The target is large ribosomal subunit protein uL24 from a Chloroflexota bacterium.

Target sequence: MSNKMKLNDNVWVIAGKDIGKKGQIISIDLNKNKALVSGVNIIKRHQAPRSQSDPGGIIEKEAFIHCSNLKVICPSCDSPTRVGFRLLNDGKRARYCKIQKCNEVID

Starting nanobody, numbered sequentially along the chain: QVQLVESGGGLVQAGGSLRLSCAASGRISSTAVMGWFRQAPGKEREFVAVVQLSNGYTDYAHSVKGRFTISRDNAKNTVYLQMNSLKPEDTAVYYCAVFSISIRSPSKNYWGQGTQVTVSS

Co-folded model of the target and the binder:
Amino acid sequence: MSNKMKLNDNVWVIAGKDIGKKGQIISIDLNKNKALVSGVNIIKRHQAPRSQSDPGGIIEKEAFIHCSNLKVICPSCDSPTRVGFRLLNDGKRARYCKIQKCNEVID
Amino acid sequence: QVQLVESGGGLVQAGGSLRLSCAASGRISSTAVMGWFRQAPGKEREFVAVVQLSNGYTDYAHSVKGRFTISRDNAKNTVYLQMNSLKPEDTAVYYCAVFSISIRSPSKNYWGQGTQVTVSS
Repeated sequence: MSNKMKLNDNVWVIAGKDIGKKGQIISIDLNKNKALVSGVNIIKRHQAPRSQSDPGGIIEKEAFIHCSNLKVICPSCDSPTRVGFRLLNDGKRARYCKIQKCNEVID
Repeated sequence: QVQLVESGGGLVQAGGSLRLSCAASGRISSTAVMGWFRQAPGKEREFVAVVQLSNGYTDYAHSVKGRFTISRDNAKNTVYLQMNSLKPEDTAVYYCAVFSISIRSPSKNYWGQGTQVTVSS
């Protein structure tokens, strides 16, 4: 199980209908390796009427996209990157940007 | 406005090599990412290779790693894709693209018209 992507990460889409878009992770399902990304994989759903004040209709919302279709954008170097792990001085694990010229902690 | 023109596609036998070129016209940010994507018949467009223009970082799809090499000539606004050990499954239209990746700016993505690569068995 990989914790390479986390809530609020900026990601770049490399596959599917939204290829080339970027957005922020707003929800993540680590067990299924899927994420909701703001502005990405927008689908139209028919929402049935729920009350007189909520008549339903066609709504747009993000649908899950598999994390393999995403790359993390490093906030330090603005590059799509692979995420590594290292131990900090206090013994906690942190994510870092694997680009050698950057190598900064992402967390 | 950026315009991208691919060249170098064609017909090649399995095991052969091709070199694709993508010439960009117009102004490209030094922080942009340039790269190659491909689309086989009946499939979605997929990532092949990218290079970050500011630092030279490259990344590849697993299916092409070790066989394909992306490179660039900063002075000419041109990227290349050297494709070696070609397989029939590499048959696709290959598209050059430029992406504005910085989280501090809006996305501006540009695509070329594509060049056909056909690998015969």

Every structure and binding effect described here is computed, and none has been measured.

## Step 1: Two isoleucines

Q: What does Ile101Val + Ile103Phe do in the binder's CDR3 loop?

A: The pair is predicted to be tolerated, with no real gain, so the starting sequence remains the working design. The smaller valine keeps isoleucine's contacts with target Trp12, Ile73 and Pro80. Phenylalanine adds target Lys22 and Gly23 to Asn10 and Ile73, but touching more residues need not mean fitting better.

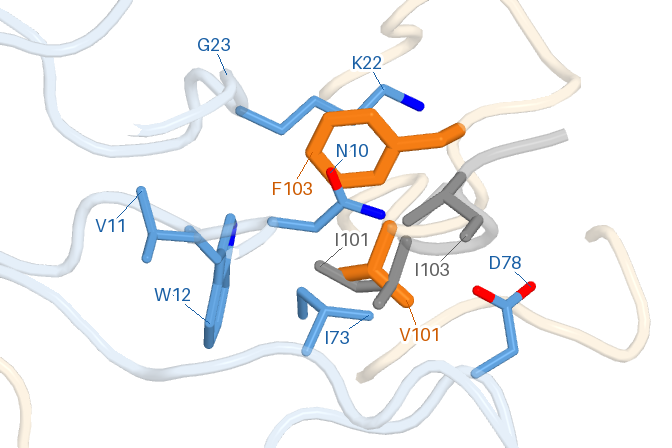
Ile101Val + Ile103Phe near target Asn10, Trp12, Lys22 and Ile73, with old side chains gray, new ones orange and target residues blue. These views use one predicted model apiece and draw its polar contacts as dashes; the description keeps to bonds found in a majority of the models.

## Step 2: An acid in CDR3

Q: How does Ser100Asp fare?

A: It performs about the same in silico and is not kept. Aspartate preserves serine's backbone hydrogen bond to target Lys22 but forms no salt bridge. Binder Ile101, meanwhile, trades target Ile73 for Ser79.

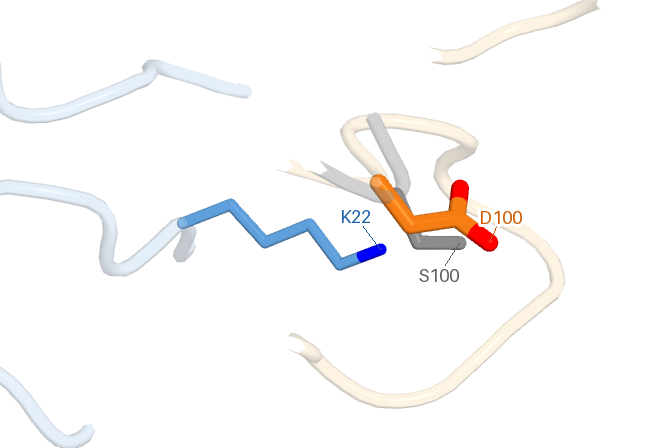
Ser100Asp beside target Lys22.

## Step 3: Two asparagines

Q: What comes of Gln52Asn + Ser105Asn, in CDR2 and CDR3?

A: The pair outperforms in silico and enters the working design. Gln52 simply rested against target Ser79, whereas the shorter Asn52 hydrogen-bonds to it and to the Asp78 backbone. Binder Asn55 and Tyr57 also reach target Cys77. Position 105 loses its backbone bond to target Lys22, making Asn52 the likelier contributor, though neither change is tested alone.

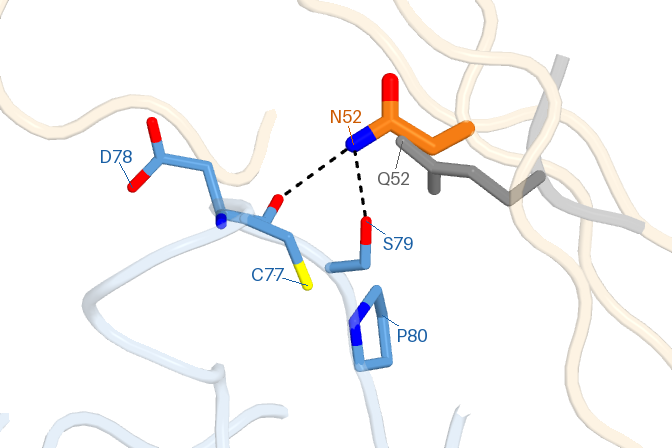
Gln52Asn beside target Cys77, Asp78, Ser79 and Pro80.

## Step 4: Two aromatic positions

Q: Where does Tyr57Trp + Phe99Met lead?

A: The result is expected to be a much weaker binder and is dropped. In CDR2, Tyr57 lies against target Cys77, Ile99, Lys101 and Cys102 and hydrogen-bonds to the Lys101 backbone. Tryptophan retains only Ile99, perhaps fitting poorly because of its bulk. In CDR3, methionine still meets target Trp12 and Gly20, though without a flat ring. Either change could be responsible.

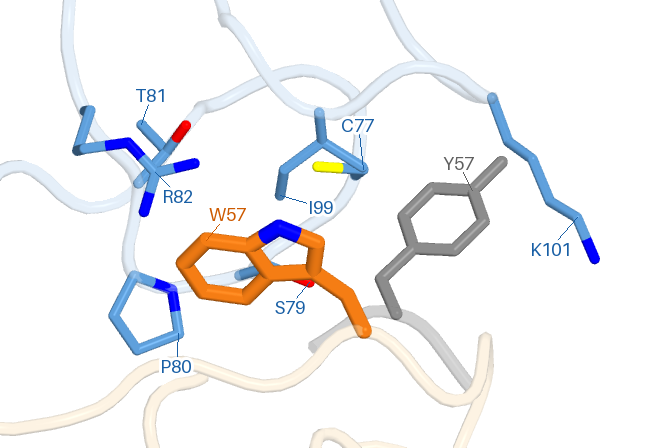
Tyr57Trp among target Cys77, Pro80, Ile99 and Lys101.

## Step 5: Leucine and arginine

Q: What happens with Phe99Leu + Ile103Arg?

A: This variant is inferior by the score and is set aside. Leu99 still touches target Trp12 and Gly20, and Arg103 still touches Asn10, with no salt bridge for its new charge. Among the indirect losses is binder Ser100's backbone bond to target Lys22. The missing ring may matter, but the two effects cannot be separated.

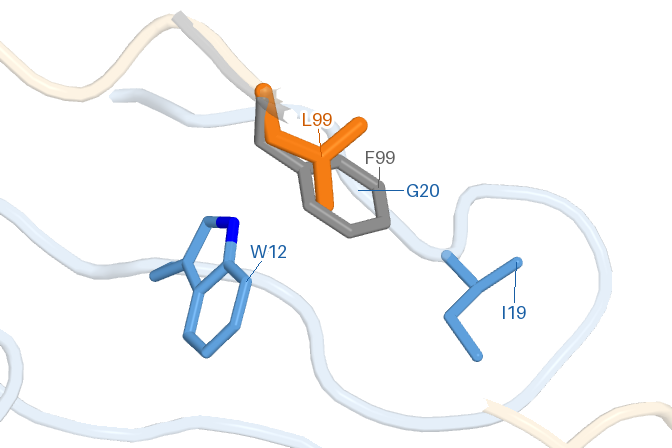
Phe99Leu beside target Trp12, Ile19 and Gly20.

## Step 6: Further along CDR3

Q: What is the effect of Ser107Gln?

A: It is predicted to be advantageous and joins the working design. Serine had no consistent partner on the target. Glutamine lies against target Lys21 and Lys22 and hydrogen-bonds to the Lys22 backbone. Its extra length probably lets a polar group span a gap that serine could not.

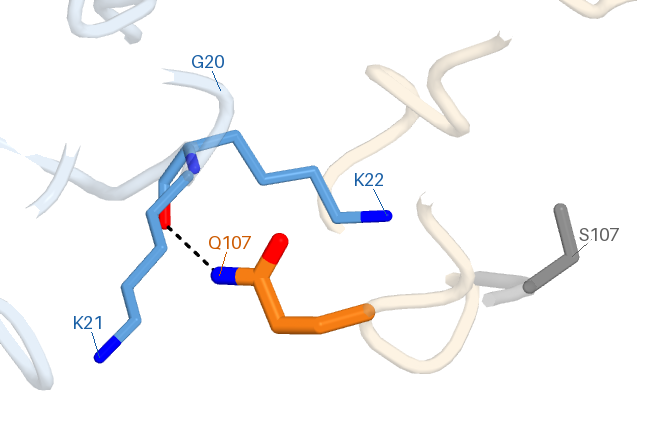
Ser107Gln near target Gly20, Lys21 and Lys22, with the old binder laid onto the new pose.

## Step 7: One more methylene

Q: How does Asn105Gln compare?

A: It underperforms in silico, so asparagine stays. In the current working design, Asn105 makes a backbone hydrogen bond to target Lys22, and glutamine does likewise. Some distant hydrophobic contacts come and go, but nothing at this position explains the decline.

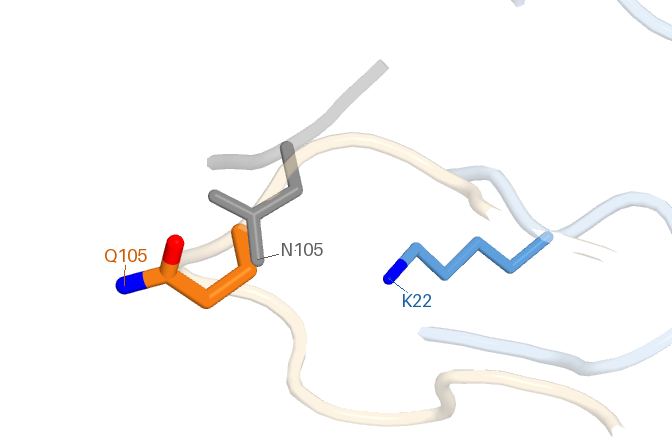
Asn105Gln beside target Lys22.

## Step 8: Alanine at 99

Q: What follows from Phe99Ala?

A: Predicted to be severely damaging, it is discarded. Alanine still touches target Trp12 but loses Gly20. Nearby, binder Ser100 gives up a hydrogen bond to target Lys22, and Ile103 leaves Lys22 and Gly23. This single change suggests that the ring both fills space against the target and braces CDR3, consistent with the paired results for methionine and leucine.

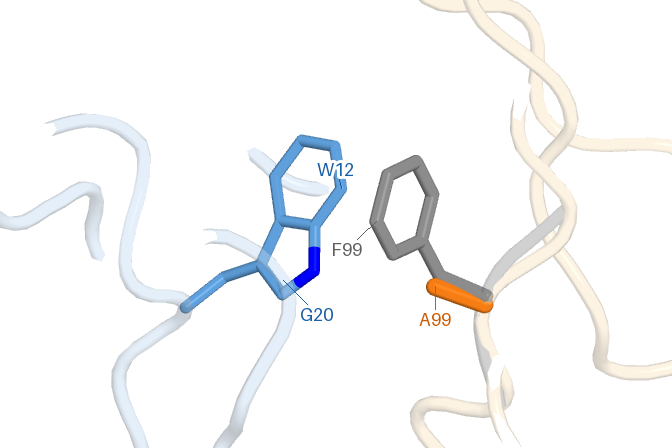
Phe99Ala beside target Trp12 and Gly20.

## Step 9: Tryptophan at 102

Q: What does Ser102Trp do within CDR3?

A: It is far inferior by the score, and serine remains. Tryptophan leans on target Asp78 but forfeits serine's backbone hydrogen bond to Lys22. Binder Ser100 and Asn105 each lose a bond to that lysine too. A bulky side chain probably pushes the loop out of alignment, which shows how even backbone contacts depend on side-chain size.

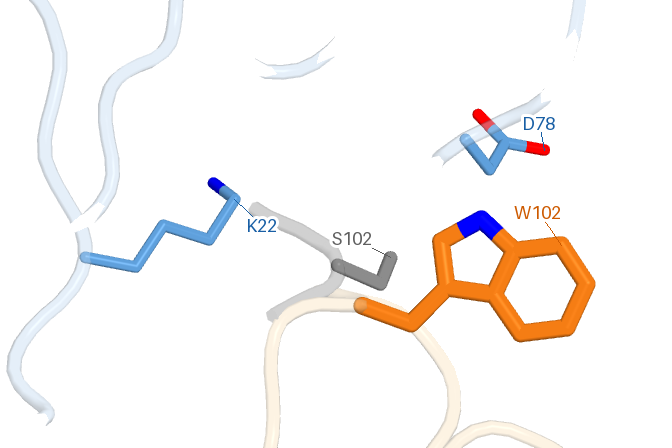
Ser102Trp near target Lys22 and Asp78.

## Step 10: A branched side chain

Q: How does Tyr57Ile turn out?

A: The variant is expected to be a weaker binder and is not adopted. Isoleucine holds target Cys77 and Ile99 but loses Lys101 and Cys102. It is hydrophobic, yet apparently lacks the reach and flat shape to cover this whole patch.

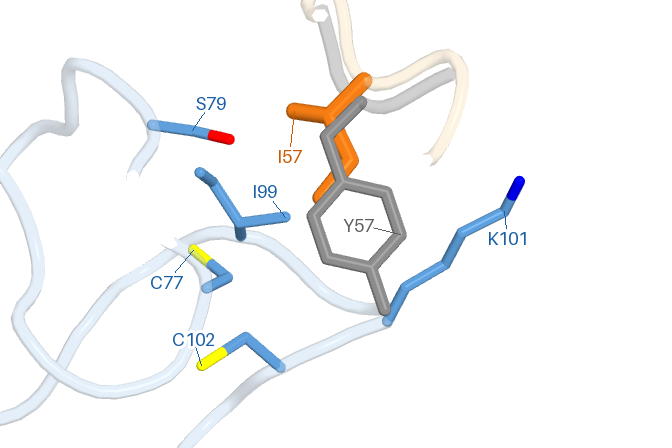
Tyr57Ile among target Cys77, Ile99, Lys101 and Cys102.

## Step 11: Proline in CDR2

Q: What is the outcome of Val50Pro?

A: It underperforms badly in silico, so valine stays. Both residues touch target Trp12 and Pro80, and the losses appear in CDR3, whose contacts with target Lys22, Gly23 and Ile73 thin out. Proline restricts the backbone and lacks an amide hydrogen, so it may distort the strand that supports the binding surface.

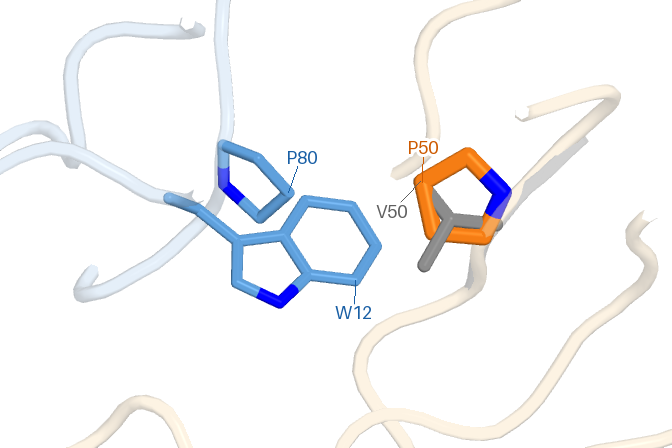
Val50Pro beside target Trp12 and Pro80.

## Step 12: Two CDR2 positions

Q: What results from Tyr57Phe + Asp59Ser?

A: The combination is predicted to be damaging and is left behind. Phenylalanine keeps tyrosine's packing partners. Serine gives up aspartate's salt bridges to target Lys71 and Arg82, instead touching Pro80 and hydrogen-bonding to its backbone. The lost charge is the likelier cause, though the missing tyrosine hydroxyl could contribute.

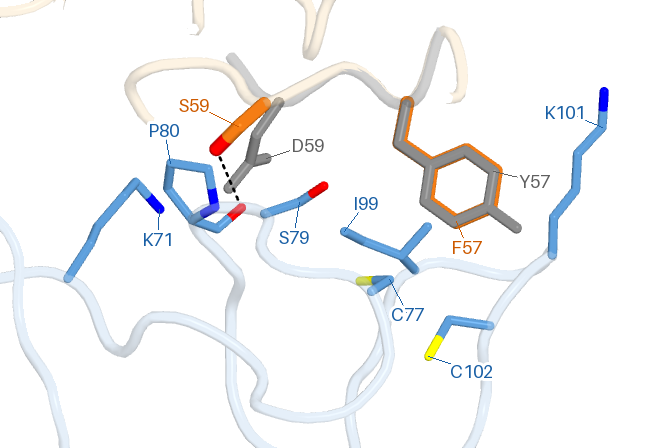
Tyr57Phe + Asp59Ser near target Lys71, Cys77, Pro80 and Ile99.

## Step 13: Tyrosine at 59

Q: What about Asp59Tyr on its own?

A: By the score it is inferior, and aspartate is retained. The ring settles against target Lys71, Pro80 and Thr81, but both salt bridges vanish. Together with the serine variant, this suggests that this positively charged patch prefers an acid to a neutral side chain, small or large.

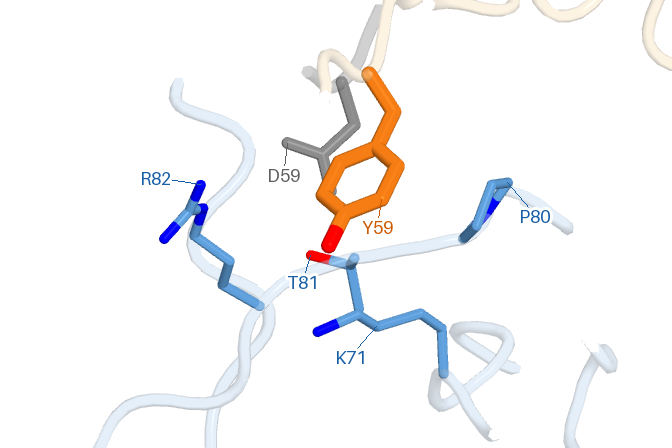
Asp59Tyr among target Lys71, Pro80, Thr81 and Arg82.

## Step 14: Two glycines

Q: How does the design respond to Asn52Gly + Ile103Gly?

A: It is expected to become a far weaker binder, and neither change is kept. Position 52 loses its hydrogen bonds to target Asp78 and Ser79. Position 103, which lay against target Asn10, Lys22 and Gly23, now only grazes Lys22. Glycine may also loosen both loops, and each change's share of the loss is unknown.

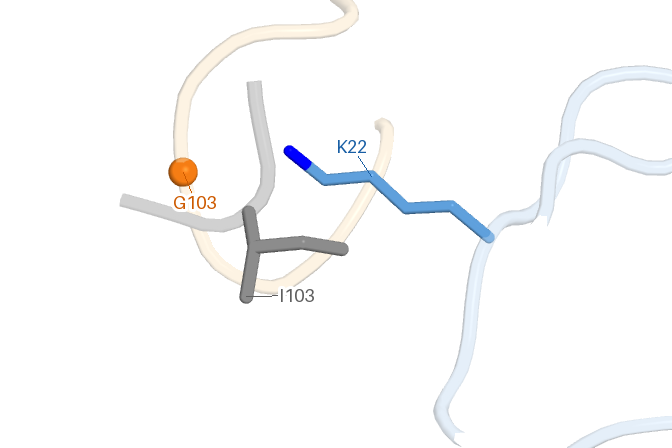
Ile103Gly near target Lys22, with the old binder laid onto the new pose.

## Step 15: Position 100 revisited

Q: What does Ser100Asp do in the present working design?

A: This time it is superior by the score and is carried forward. The backbone bond to target Lys22 persists, and serine's second hydrogen bond to that lysine gives way to a salt bridge. The same change made no difference in step 2, so the changes adopted since have probably positioned the loop to let the charges meet.

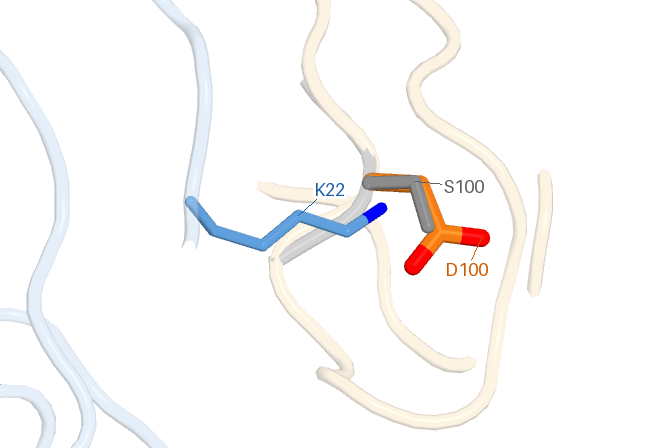
Ser100Asp beside target Lys22.

## Step 16: An acid at 106

Q: What does Pro106Asp bring to CDR3?

A: It underperforms in silico, and proline stays. Pro106 makes a backbone hydrogen bond to target Lys22, whereas aspartate finds no lasting partner. Binder Asp100 also loses its salt bridge, and Gln107 loses its Lys21 contact and its bond to the Lys22 backbone. Proline's rigidity may hold this stretch in shape, or the two acids may repel each other.

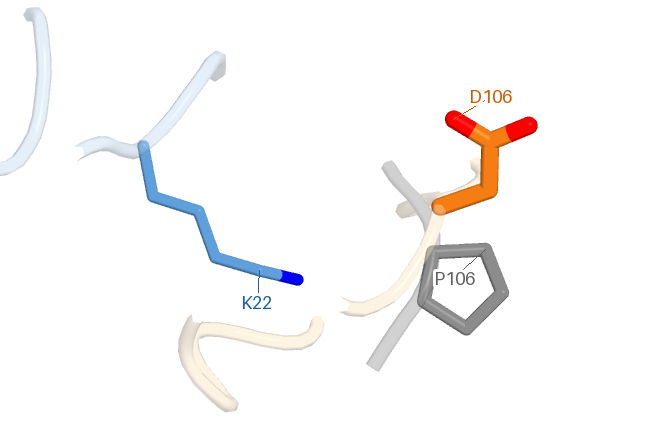
Pro106Asp near target Lys22.

## What this target wants

The best design carries Gln52Asn + Ser100Asp + Ser105Asn + Ser107Gln. It far outperforms the start in silico, and its interface is modelled with confidence.

Final sequence: QVQLVESGGGLVQAGGSLRLSCAASGRISSTAVMGWFRQAPGKEREFVAVVNLSNGYTDYAHSVKGRFTISRDNAKNTVYLQMNSLKPEDTAVYYCAVFDISIRNPQKNYWGQGTQVTVSS

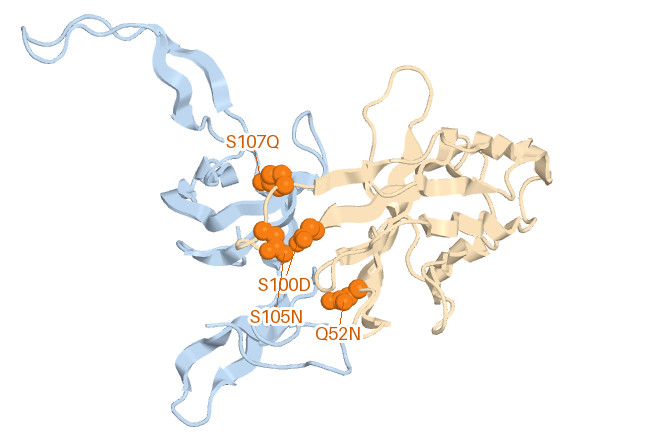
The final complex, with the target pale blue, the binder pale orange and side chains that differ from the start as orange spheres.

The predictions favor a hydrophobic center around target Trp12, supplied by binder Phe37, Phe47, Val50, Phe99 and Ile101. The ring at 99 looks especially important, while 101 and 103 accept valine and phenylalanine together.

In CDR2, they favor a short polar Asn52 facing target Asp78 and Ser79, a tyrosine-sized ring at 57 across Cys77, Ile99, Lys101 and Cys102, and an acid at 59 for Lys71 and Arg82.

In CDR3, they favor a loop shaped around target Lys22. Binder positions 100, 102, 105 and 106 bond to it through their backbones, Gln107 reaches its backbone, and Asp100 pairs with its charge once the surrounding loop allows.

The predictions argue against shrinking Phe99, adding bulk at 102, neutralizing Asp59, placing proline at 50, or putting glycines at both 52 and 103. They also favor keeping Asn105 over glutamine and Pro106 over aspartate: an acid near a lysine appears to help only when the geometry brings the charges together.